How does a nanobody get a grip on a surface where greasy side chains sit among polar and charged ones, many of them on loops? Covering hydrocarbon generally pays, but any polar group covered along with it gives up water and needs something in return. That is the problem posed by our target, an Ala-tRNA(Pro) hydrolase from Bacillaceae.

Here is the target sequence: MKVEQEQTVYDILDQLNISYTRYEHVPVFTVEEIRNLDTFIPGEHCKNLFLRNRKGDQHFLVIVSEARYVDLKRLSQLIDSTSLSLASSDRLNKHLNVNPGAVGPLGLINDMNKHVHVVLDSDLLDKDTINFHPNVNTATINLSVRDFRRLLVWTNNPTSYVKF

And here is the starting nanobody: QVQLQESGGGLVQPGGSLRLSCAASGFDSSILAMSWVRQAPGEGREWVSSIIVGDGTTWYDDSVKGRFTIARDNVKNTLYLLMDSLKSDDTAVYYCTTVFWDIRYASYHRVWGQGTQVTVSS

Predicted complex (target, then binder):
């Protein structure tokens, strides 16, 4: 467990005056596993996909509702990209400094060059609270969607809002 | 078709050791993580240990920490569970399970093996 990386998330959220609730749990790797935890975690659960274009010179963090089916061919057309595929764990570590299983928008804190393009399911903007990993997959934090949007403004990565 | 095959279970005395193996085959996409889960008769499934394929990070349930070691052969896609200092409470069917990227659905999915019986008895 990278205690310093998780603590950096909380330090930044505190700096931004963002309220959150932290839930500690066994390691999870899929959204279904979060739903199956003994501890109930309220709020919207998301799929977080780290994708790349065919050449590998563009990377995307796709954040979608857990129930959403993601068609990579259609998505590439919607965001005007060449074919999309899952980025390798080496690319994930390079750009977001997180392990697989902990992918989420809090990894954008580590993207100093603002290289990663955020692709956000526009339906998430209508929710009350939302859940993400604090760069480790043994914890989940719940925060308001309003504050999530403030976090995205602060990280200042290029962002596309998509109706999936 | 993705498949997981466990082996290495058996009957052992308290304090003994076993090595479980899980061979993974039919994966045409990246495996994210591999885990051992056990189920004793009449009980629910209990998570035992996990390993992330990429950086090799491991986790253990408190009841097995210090006694069990999870390890993976990256070349063969084979998962191991080295079990030492076995107790009667460790008696269960042990399942290998993996999370992999399923390109057909652009999502991570979990698959399960058939299980191998471990019995710790005098």
């Amino acid at each position: 467990m990278k205690v310093e990386q998780e603590q950096t998330v909380y330090d930044i959220l505190d700096q931004l005056n963002i309220s959150y609730t932290r839930y500690e749990h066994v390691p999870v790797f899929t959204v279904e596993e979060i739903r199956n935890l003994d501890t109930f975690i309220p709020g919207e659960h998301c799929k977080n996909l780290f994708l790349r274009n065919r050449k590998g010179d563009q990377h995307f963090l796709v954040i979608v509702s857990e129930a959403r089916y993601v068609d990579l061919k259609r998505l590439s057309q919607l965001i005007d990209s060449t074919s999309l595929s899952l980025a390798s764990s080496d690319r994930l570590n390079k750009h977001l400094n997180v392990n697989p299983g902990a992918v989420g928008p809090l990894g954008l804190i580590n993207d100093m060059n603002k290289h990663v393009h955020v692709v956000l399911d526009s339906d998430l903007l209508d929710k009350d609270t939302i859940n993400f990993h604090p760069n480790v997959n043994t914890a989940t934090i719940n925060l308001s969607v309003r504050d999530f949007r403030r976090l995205l403004v602060w990280t200042n990565n290029p962002t596309s809002y998509v109706k999936f | 078709q993705v498949q997981l095959q466990e082996s290495g279970g058996g009957l052992v005395q308290p304090g003994g050791s076993l090595r479980l193996s899980c061979a993974a085959s039919g994966f045409d996409s990246s495996i994210l993580a591999m885990s051992w889960v056990r189920q004793a008769p009449g009980e629910g499934r209990e998570w035992v240990s996990s390993i992330i394929v990429g950086d090799g990070t491991t986790w253990y349930d408190d009841s097995v920490k210090g006694r069990f070691t999870i390890a993976r052969d990256n070349v063969k896609n084979t998962l191991y569970l080295l079990m030492d200092s076995l107790k009667s409470d460790d008696t269960a069917v042990y399942y290998c399970t993996t999370v992999f990227w399923d390109i057909r659905y652009a999502s991570y999915h979990r698959v399960w093996g058939q299980g191998t019986q471990v019995t710790v008895s005098s």

Residues are numbered sequentially along each chain, with no antibody numbering scheme. Every structure and binding effect I describe is computed, and none is measured.

In the starting model, the binder's L32 and A33 from CDR1, S50, I52 and W59 from CDR2, and V99 from CDR3 gather around the target's F29. Framework residue W47 lies against the target's V26 and P27. Further along CDR3, W101, A106 and Y108 meet target leucines, and R110 pairs with the target's E33. We compare each mutant with the best design so far, which I call the reference.

The first mutant combines A33K in CDR1 with W59Y in CDR2, and it is worth a look because it is predicted to impair binding severely. In the reference, both positions touch the target's F29, and W59 also covers its P27, N137 and T138. The mutant has no reliable pose. A long, charged lysine may fit poorly where alanine sat, but this pair cannot separate the two swaps.

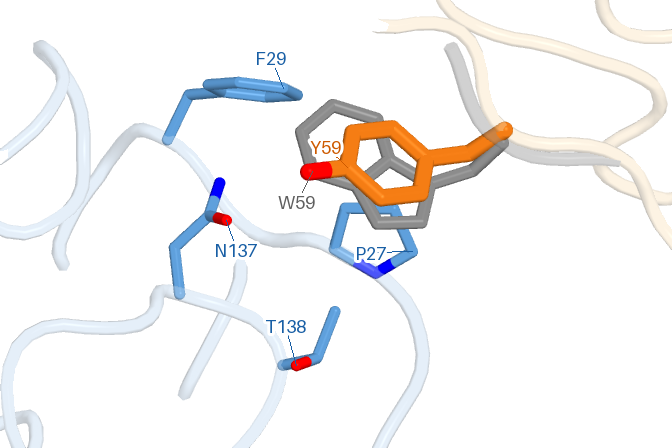
W59Y, laid onto the earlier design's pose, is shown with target P27, F29, N137 and T138, with the old side chain gray, the new one orange and target residues blue. Throughout, dashed lines are the polar contacts of just the one model drawn; the text follows the consensus of the predictions, so the two can differ.

In our computational screen, D55S in CDR2 is predicted to weaken binding. The aspartate only grazes the target's N99, and the serine mutant cannot be placed with confidence. So light a contact does not readily explain the loss. We keep the starting design.

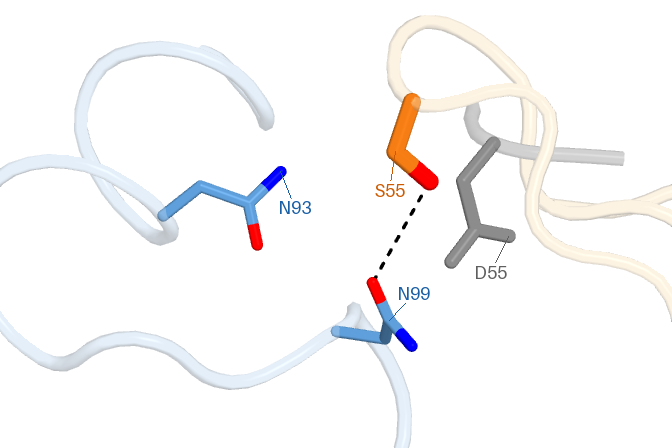
D55S is shown with the target's N93 and N99.

W59Y together with A106S in CDR3 is likely detrimental to binding, relative to the reference. The original tryptophan spans four target loop residues, while the alanine rests against the target's V70 and L72. The mutant's pose is uncertain. A smaller ring at one site or a hydroxyl among hydrocarbons at the other could each carry a cost, and neither swap is kept.

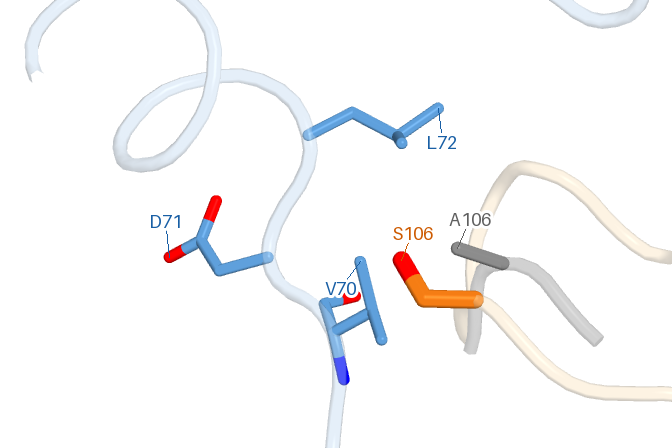
A106S, laid onto the earlier design's pose, appears beside target V70, D71 and L72.

R110K, in CDR3, deserves a look because it greatly improves predicted binding. Arginine forms a salt bridge with E33 on a target helix. Lysine preserves that bridge and also packs against the glutamate. Since the charge is the same, I infer that the slimmer, flexible side chain fits this spot better. This mutant becomes the reference.

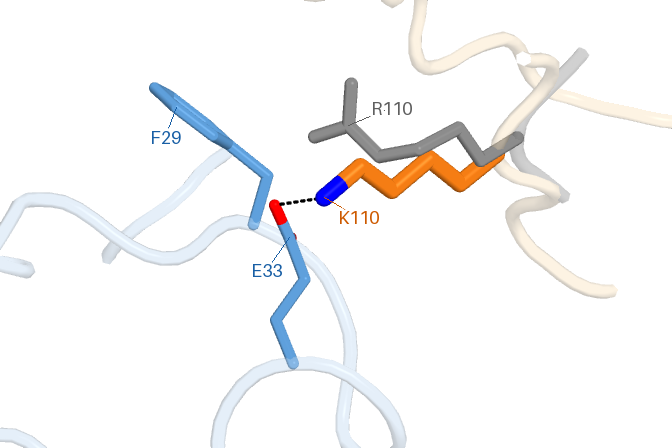
R110K is shown with the target's F29 and E33.

Our screen predicts that L32V in CDR1 with I52E in CDR2 leaves binding about the same. Valine keeps leucine's contact with the target's P100 but no longer reaches F29. Glutamate also gives up F29, while retaining isoleucine's contact with the target's N99 and adding a hydrogen bond to it. Elsewhere, binder S50 leaves F29 and binder Y108 settles against the target's L86. Gains and losses may cancel, and the reference stays.

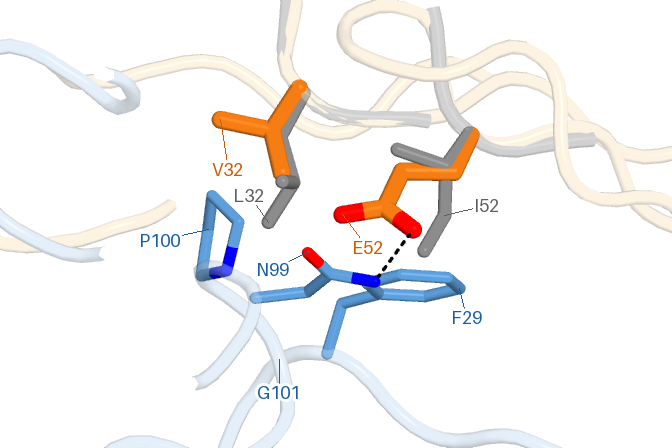
L32V and I52E appear with target F29, N99, P100 and G101.

K110E is likely to be very detrimental to binding compared with the reference. The lysine both touches the target's E33 and pairs with its charge, whereas the glutamate mutant yields no trustworthy pose. The natural inference is that we have replaced an attraction with a repulsion between two carboxylates. Lysine stays.

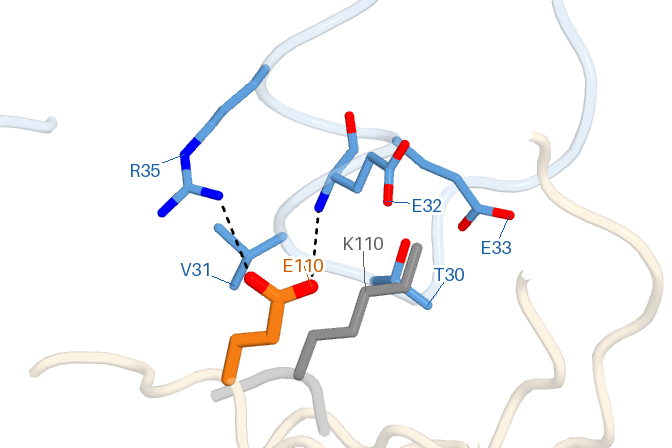
K110E is shown with target T30, V31, E32, E33 and R35.

Y108P, in CDR3, merits attention because it sharply impairs modelled binding. In this reference the tyrosine only brushes the target's F29, T30, L86 and P100, and proline brushes just the first two. The binder's L32 and S50 also lose their packing against F29. Proline restricts the backbone and lacks an amide hydrogen, so it may reshape CDR3 and disturb the neighboring loops. We keep tyrosine.

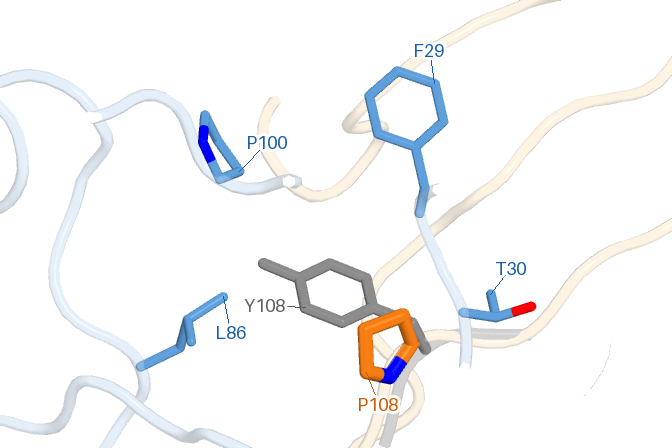
Y108P appears with the target's F29, T30, L86 and P100.

In the screen, the binder swap A33E is predicted to weaken binding greatly. Alanine's methyl group sits against the target's F29, and with glutamate there is no dependable model of the complex. Probably there is little room beside that ring, and little to compensate a charge taken out of water. The reference is unchanged.

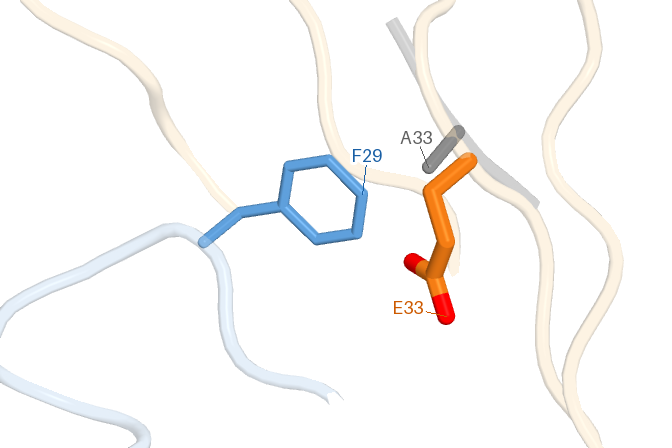
The binder's A33E is shown beside the target's F29.

W59Y paired with V99P in CDR3 is likely to do serious harm to binding. Tyrosine holds the target's P27 and T138 but loses F29 and N137, while proline keeps valine's contact with F29 and drops the target's T30. Binder L32 and S50 both come off F29, although binder R104 gains a backbone hydrogen bond to the target's Y69. The cluster around F29 seems to loosen, but I cannot assign that to either swap, and we keep neither.

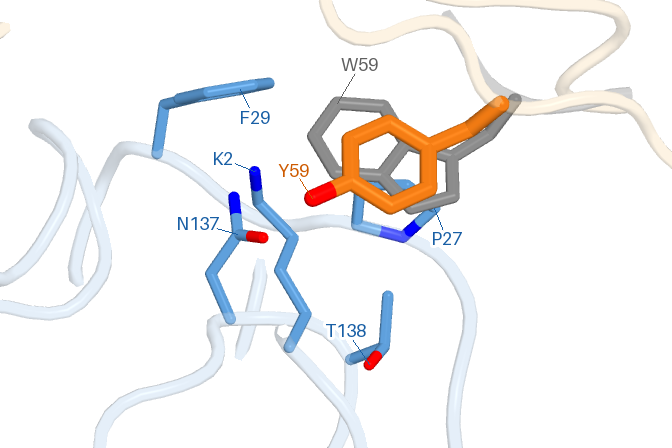
W59Y is shown with target K2, P27, F29, N137 and T138.

G54S with D55N, both in CDR2, is worth a look because the pair improves predicted binding. Glycine has no lasting contact with the target, whereas serine makes a hydrogen bond to the target's S89. At binder position 55, the current reference's aspartate already hydrogen-bonds to the target's N99, and asparagine does the same without a charge. The added bond, the removed charge or both could be responsible. We carry both swaps into the new reference.

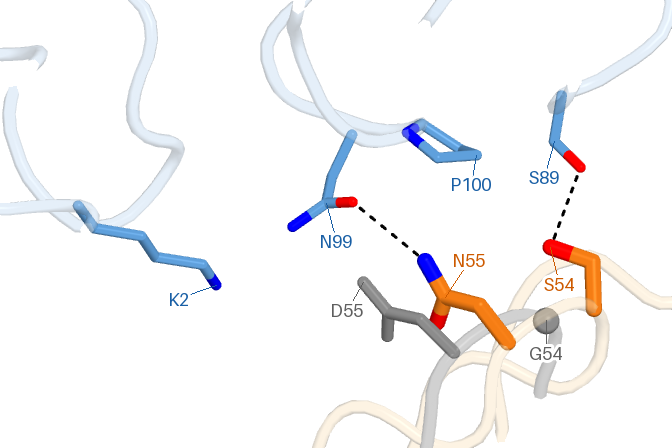
G54S and D55N appear with target K2, S89, N99 and P100.

Our calculations predict that S107D, in CDR3, strengthens binding. Serine has no steady partner, but aspartate lies against K47 on a target strand and forms a salt bridge with it. Two contacts disappear: binder S54 with target S89, and binder A106 with target V70. The new charge pair apparently outweighs them, and this mutant takes over as the reference.

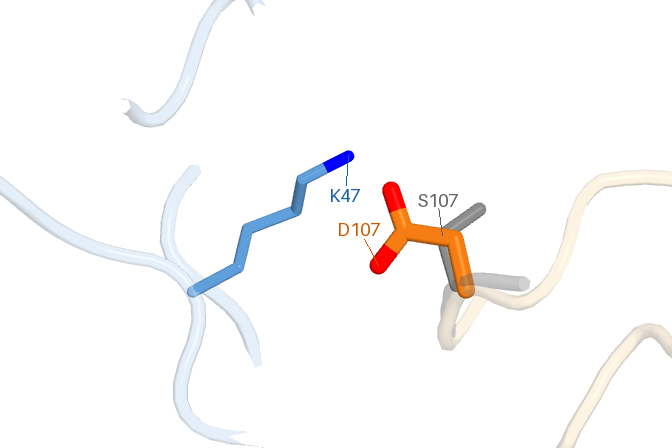
S107D is shown beside the target's K47.

Relative to that reference, A33K on its own is likely to be highly detrimental to binding. Alanine again rests on the target's F29, and the lysine mutant finds no convincing pose. Both charges have now fared badly at this binder position, which suggests that the trouble is bulk, or burying a charge of either sign. We keep alanine.

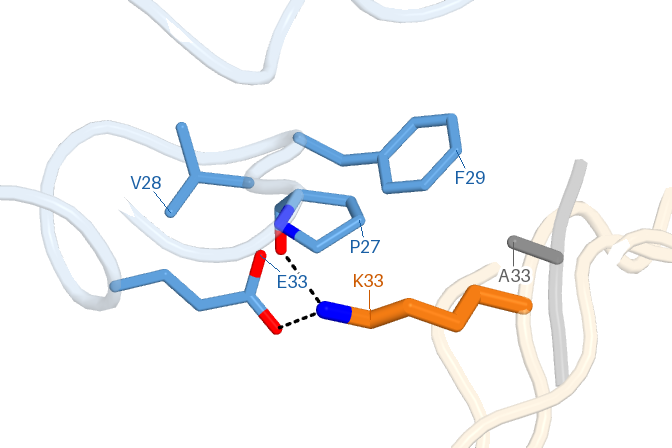
The binder's A33K appears with target P27, V28, F29 and E33.

L32A in CDR1 with F100Y in CDR3 is of interest because it is expected to impair binding. Leucine touches the target's F29 and P100, while alanine scarcely reaches P100. At binder position 100, neither aromatic residue makes steady contact. Lost packing at position 32 is a plausible cause, given that valine still held P100 in the earlier neutral pair, but an indirect effect of F100Y remains possible. Neither swap goes forward.

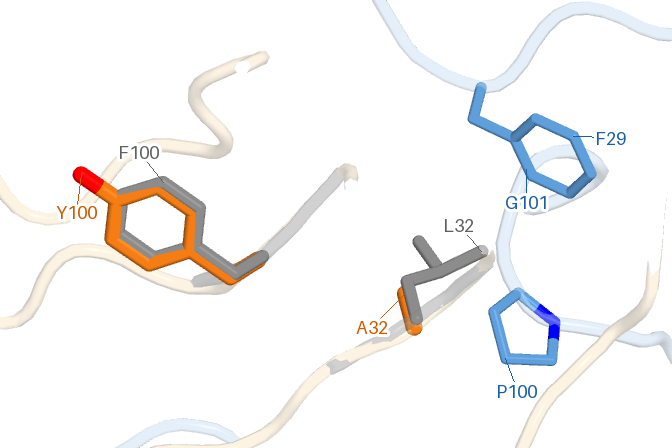
L32A and F100Y are shown with target F29, P100 and G101.

In our screen, the CDR2 pair N55T and W59I is predicted to weaken binding greatly. Threonine loses the hydrogen bond to the target's N99, and binder I52 slips off that residue too. Where tryptophan covers the target's P27, F29 and T138, isoleucine reaches only P27. Binder S54, R104 and A106 gain contacts with target S89, Y69 and V70, respectively, but these apparently cannot make up for the losses. The reference stands.

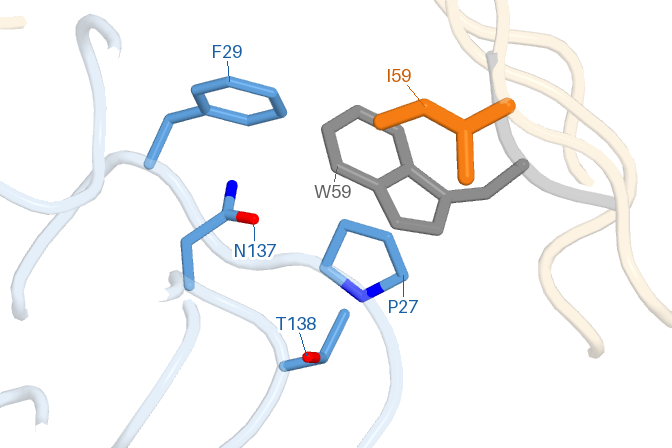
W59I appears with target P27, F29, N137 and T138.

W59Y by itself is likely detrimental to binding, relative to the reference. Tyrosine keeps the target's P27 and T138 and adds a hydrogen bond to its N137, and binder S54 regains its bond to target S89. The contact with F29, however, is gone. With this swap isolated, I infer that the reach of tryptophan's double ring is worth more here than the extra hydrogen bonds. Tryptophan stays.

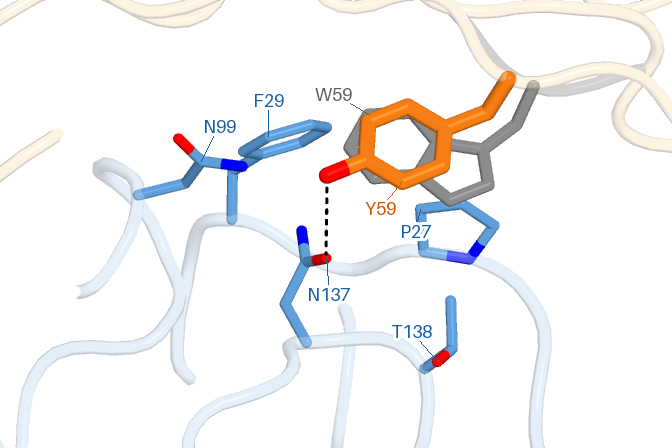
W59Y is shown with target P27, F29, N99, N137 and T138.

A106L, in CDR3, is worth examining because it impairs computed binding. Alanine and leucine both touch the target's L72, so the extra carbons find no new partner, and binder Y108 loses its hold on the target's L86. The larger side chain may nudge the loop out of position, even though its chemistry matches the surface. We keep alanine.

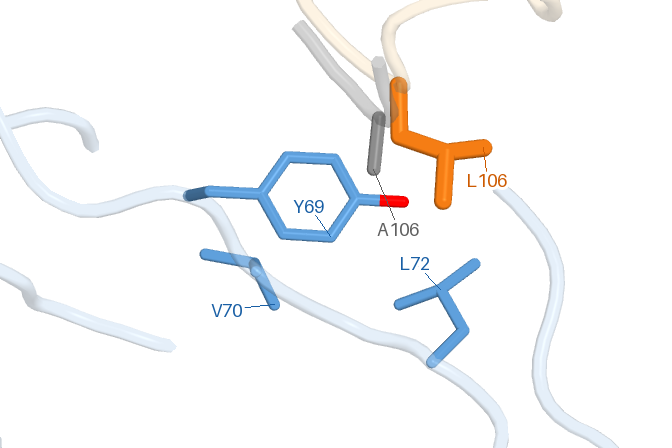
A106L appears with the target's Y69, V70 and L72.

W101M, also in CDR3, is likely to be unfavorable for binding compared with the reference. Tryptophan spans the target's L49 and L86. Methionine reaches only L86, and binder Y108 comes away from that leucine. A thin, flexible chain probably cannot replace a broad ring across this patch, so the swap is set aside.

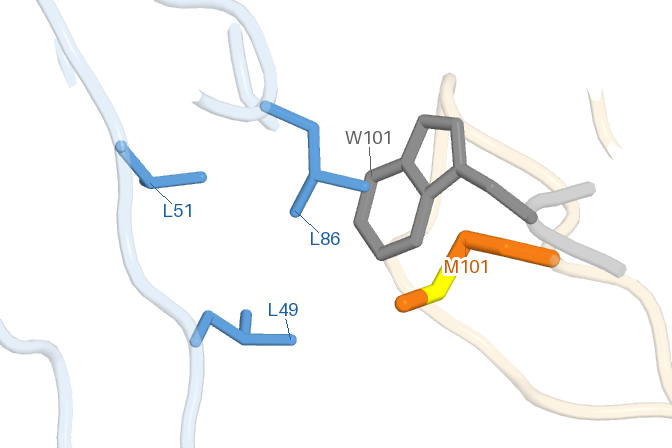
W101M is shown with the target's L49, L51 and L86.

The best design in the series therefore carries G54S, D55N, S107D and R110K. It is predicted to bind far better than the start, and its interface is modelled with confidence.

Here is its sequence: QVQLQESGGGLVQPGGSLRLSCAASGFDSSILAMSWVRQAPGEGREWVSSIIVSNGTTWYDDSVKGRFTIARDNVKNTLYLLMDSLKSDDTAVYYCTTVFWDIRYADYHKVWGQGTQVTVSS

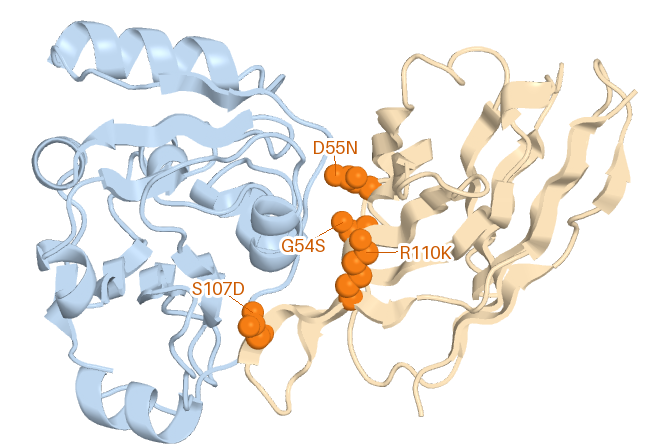
The whole final complex is shown with the target pale blue, the binder pale orange and the side chains that differ from the start as orange spheres.

So what does this target want from a binder? The predictions favor a largely hydrophobic cradle around its F29, built from the binder's L32, A33, S50, I52, W59 and V99, with W47 alongside on target V26 and P27. They prefer a small alanine at binder position 33 and a broad tryptophan at 59. Positions 32 and 52 show some latitude, at least when changed together to valine and glutamate. Against the target's leucines, they favor tryptophan at binder position 101, alanine at 106 and tyrosine at 108.

Around that packing, the predictions favor matched polar partners: lysine at binder position 110 for the target's E33, aspartate at 107 for its K47, and asparagine at 55 for its N99. The asparagine is supported only in combination with S54, whose own hydrogen bond comes and goes.

They argue against large charged residues at binder position 33, a negative charge at 110, serine at 55, proline at 108, extra bulk at 106 and smaller replacements for W59 or W101. In these models, the designs that fare best preserve the packing around the target's F29 and leucines while pairing the charges nearby.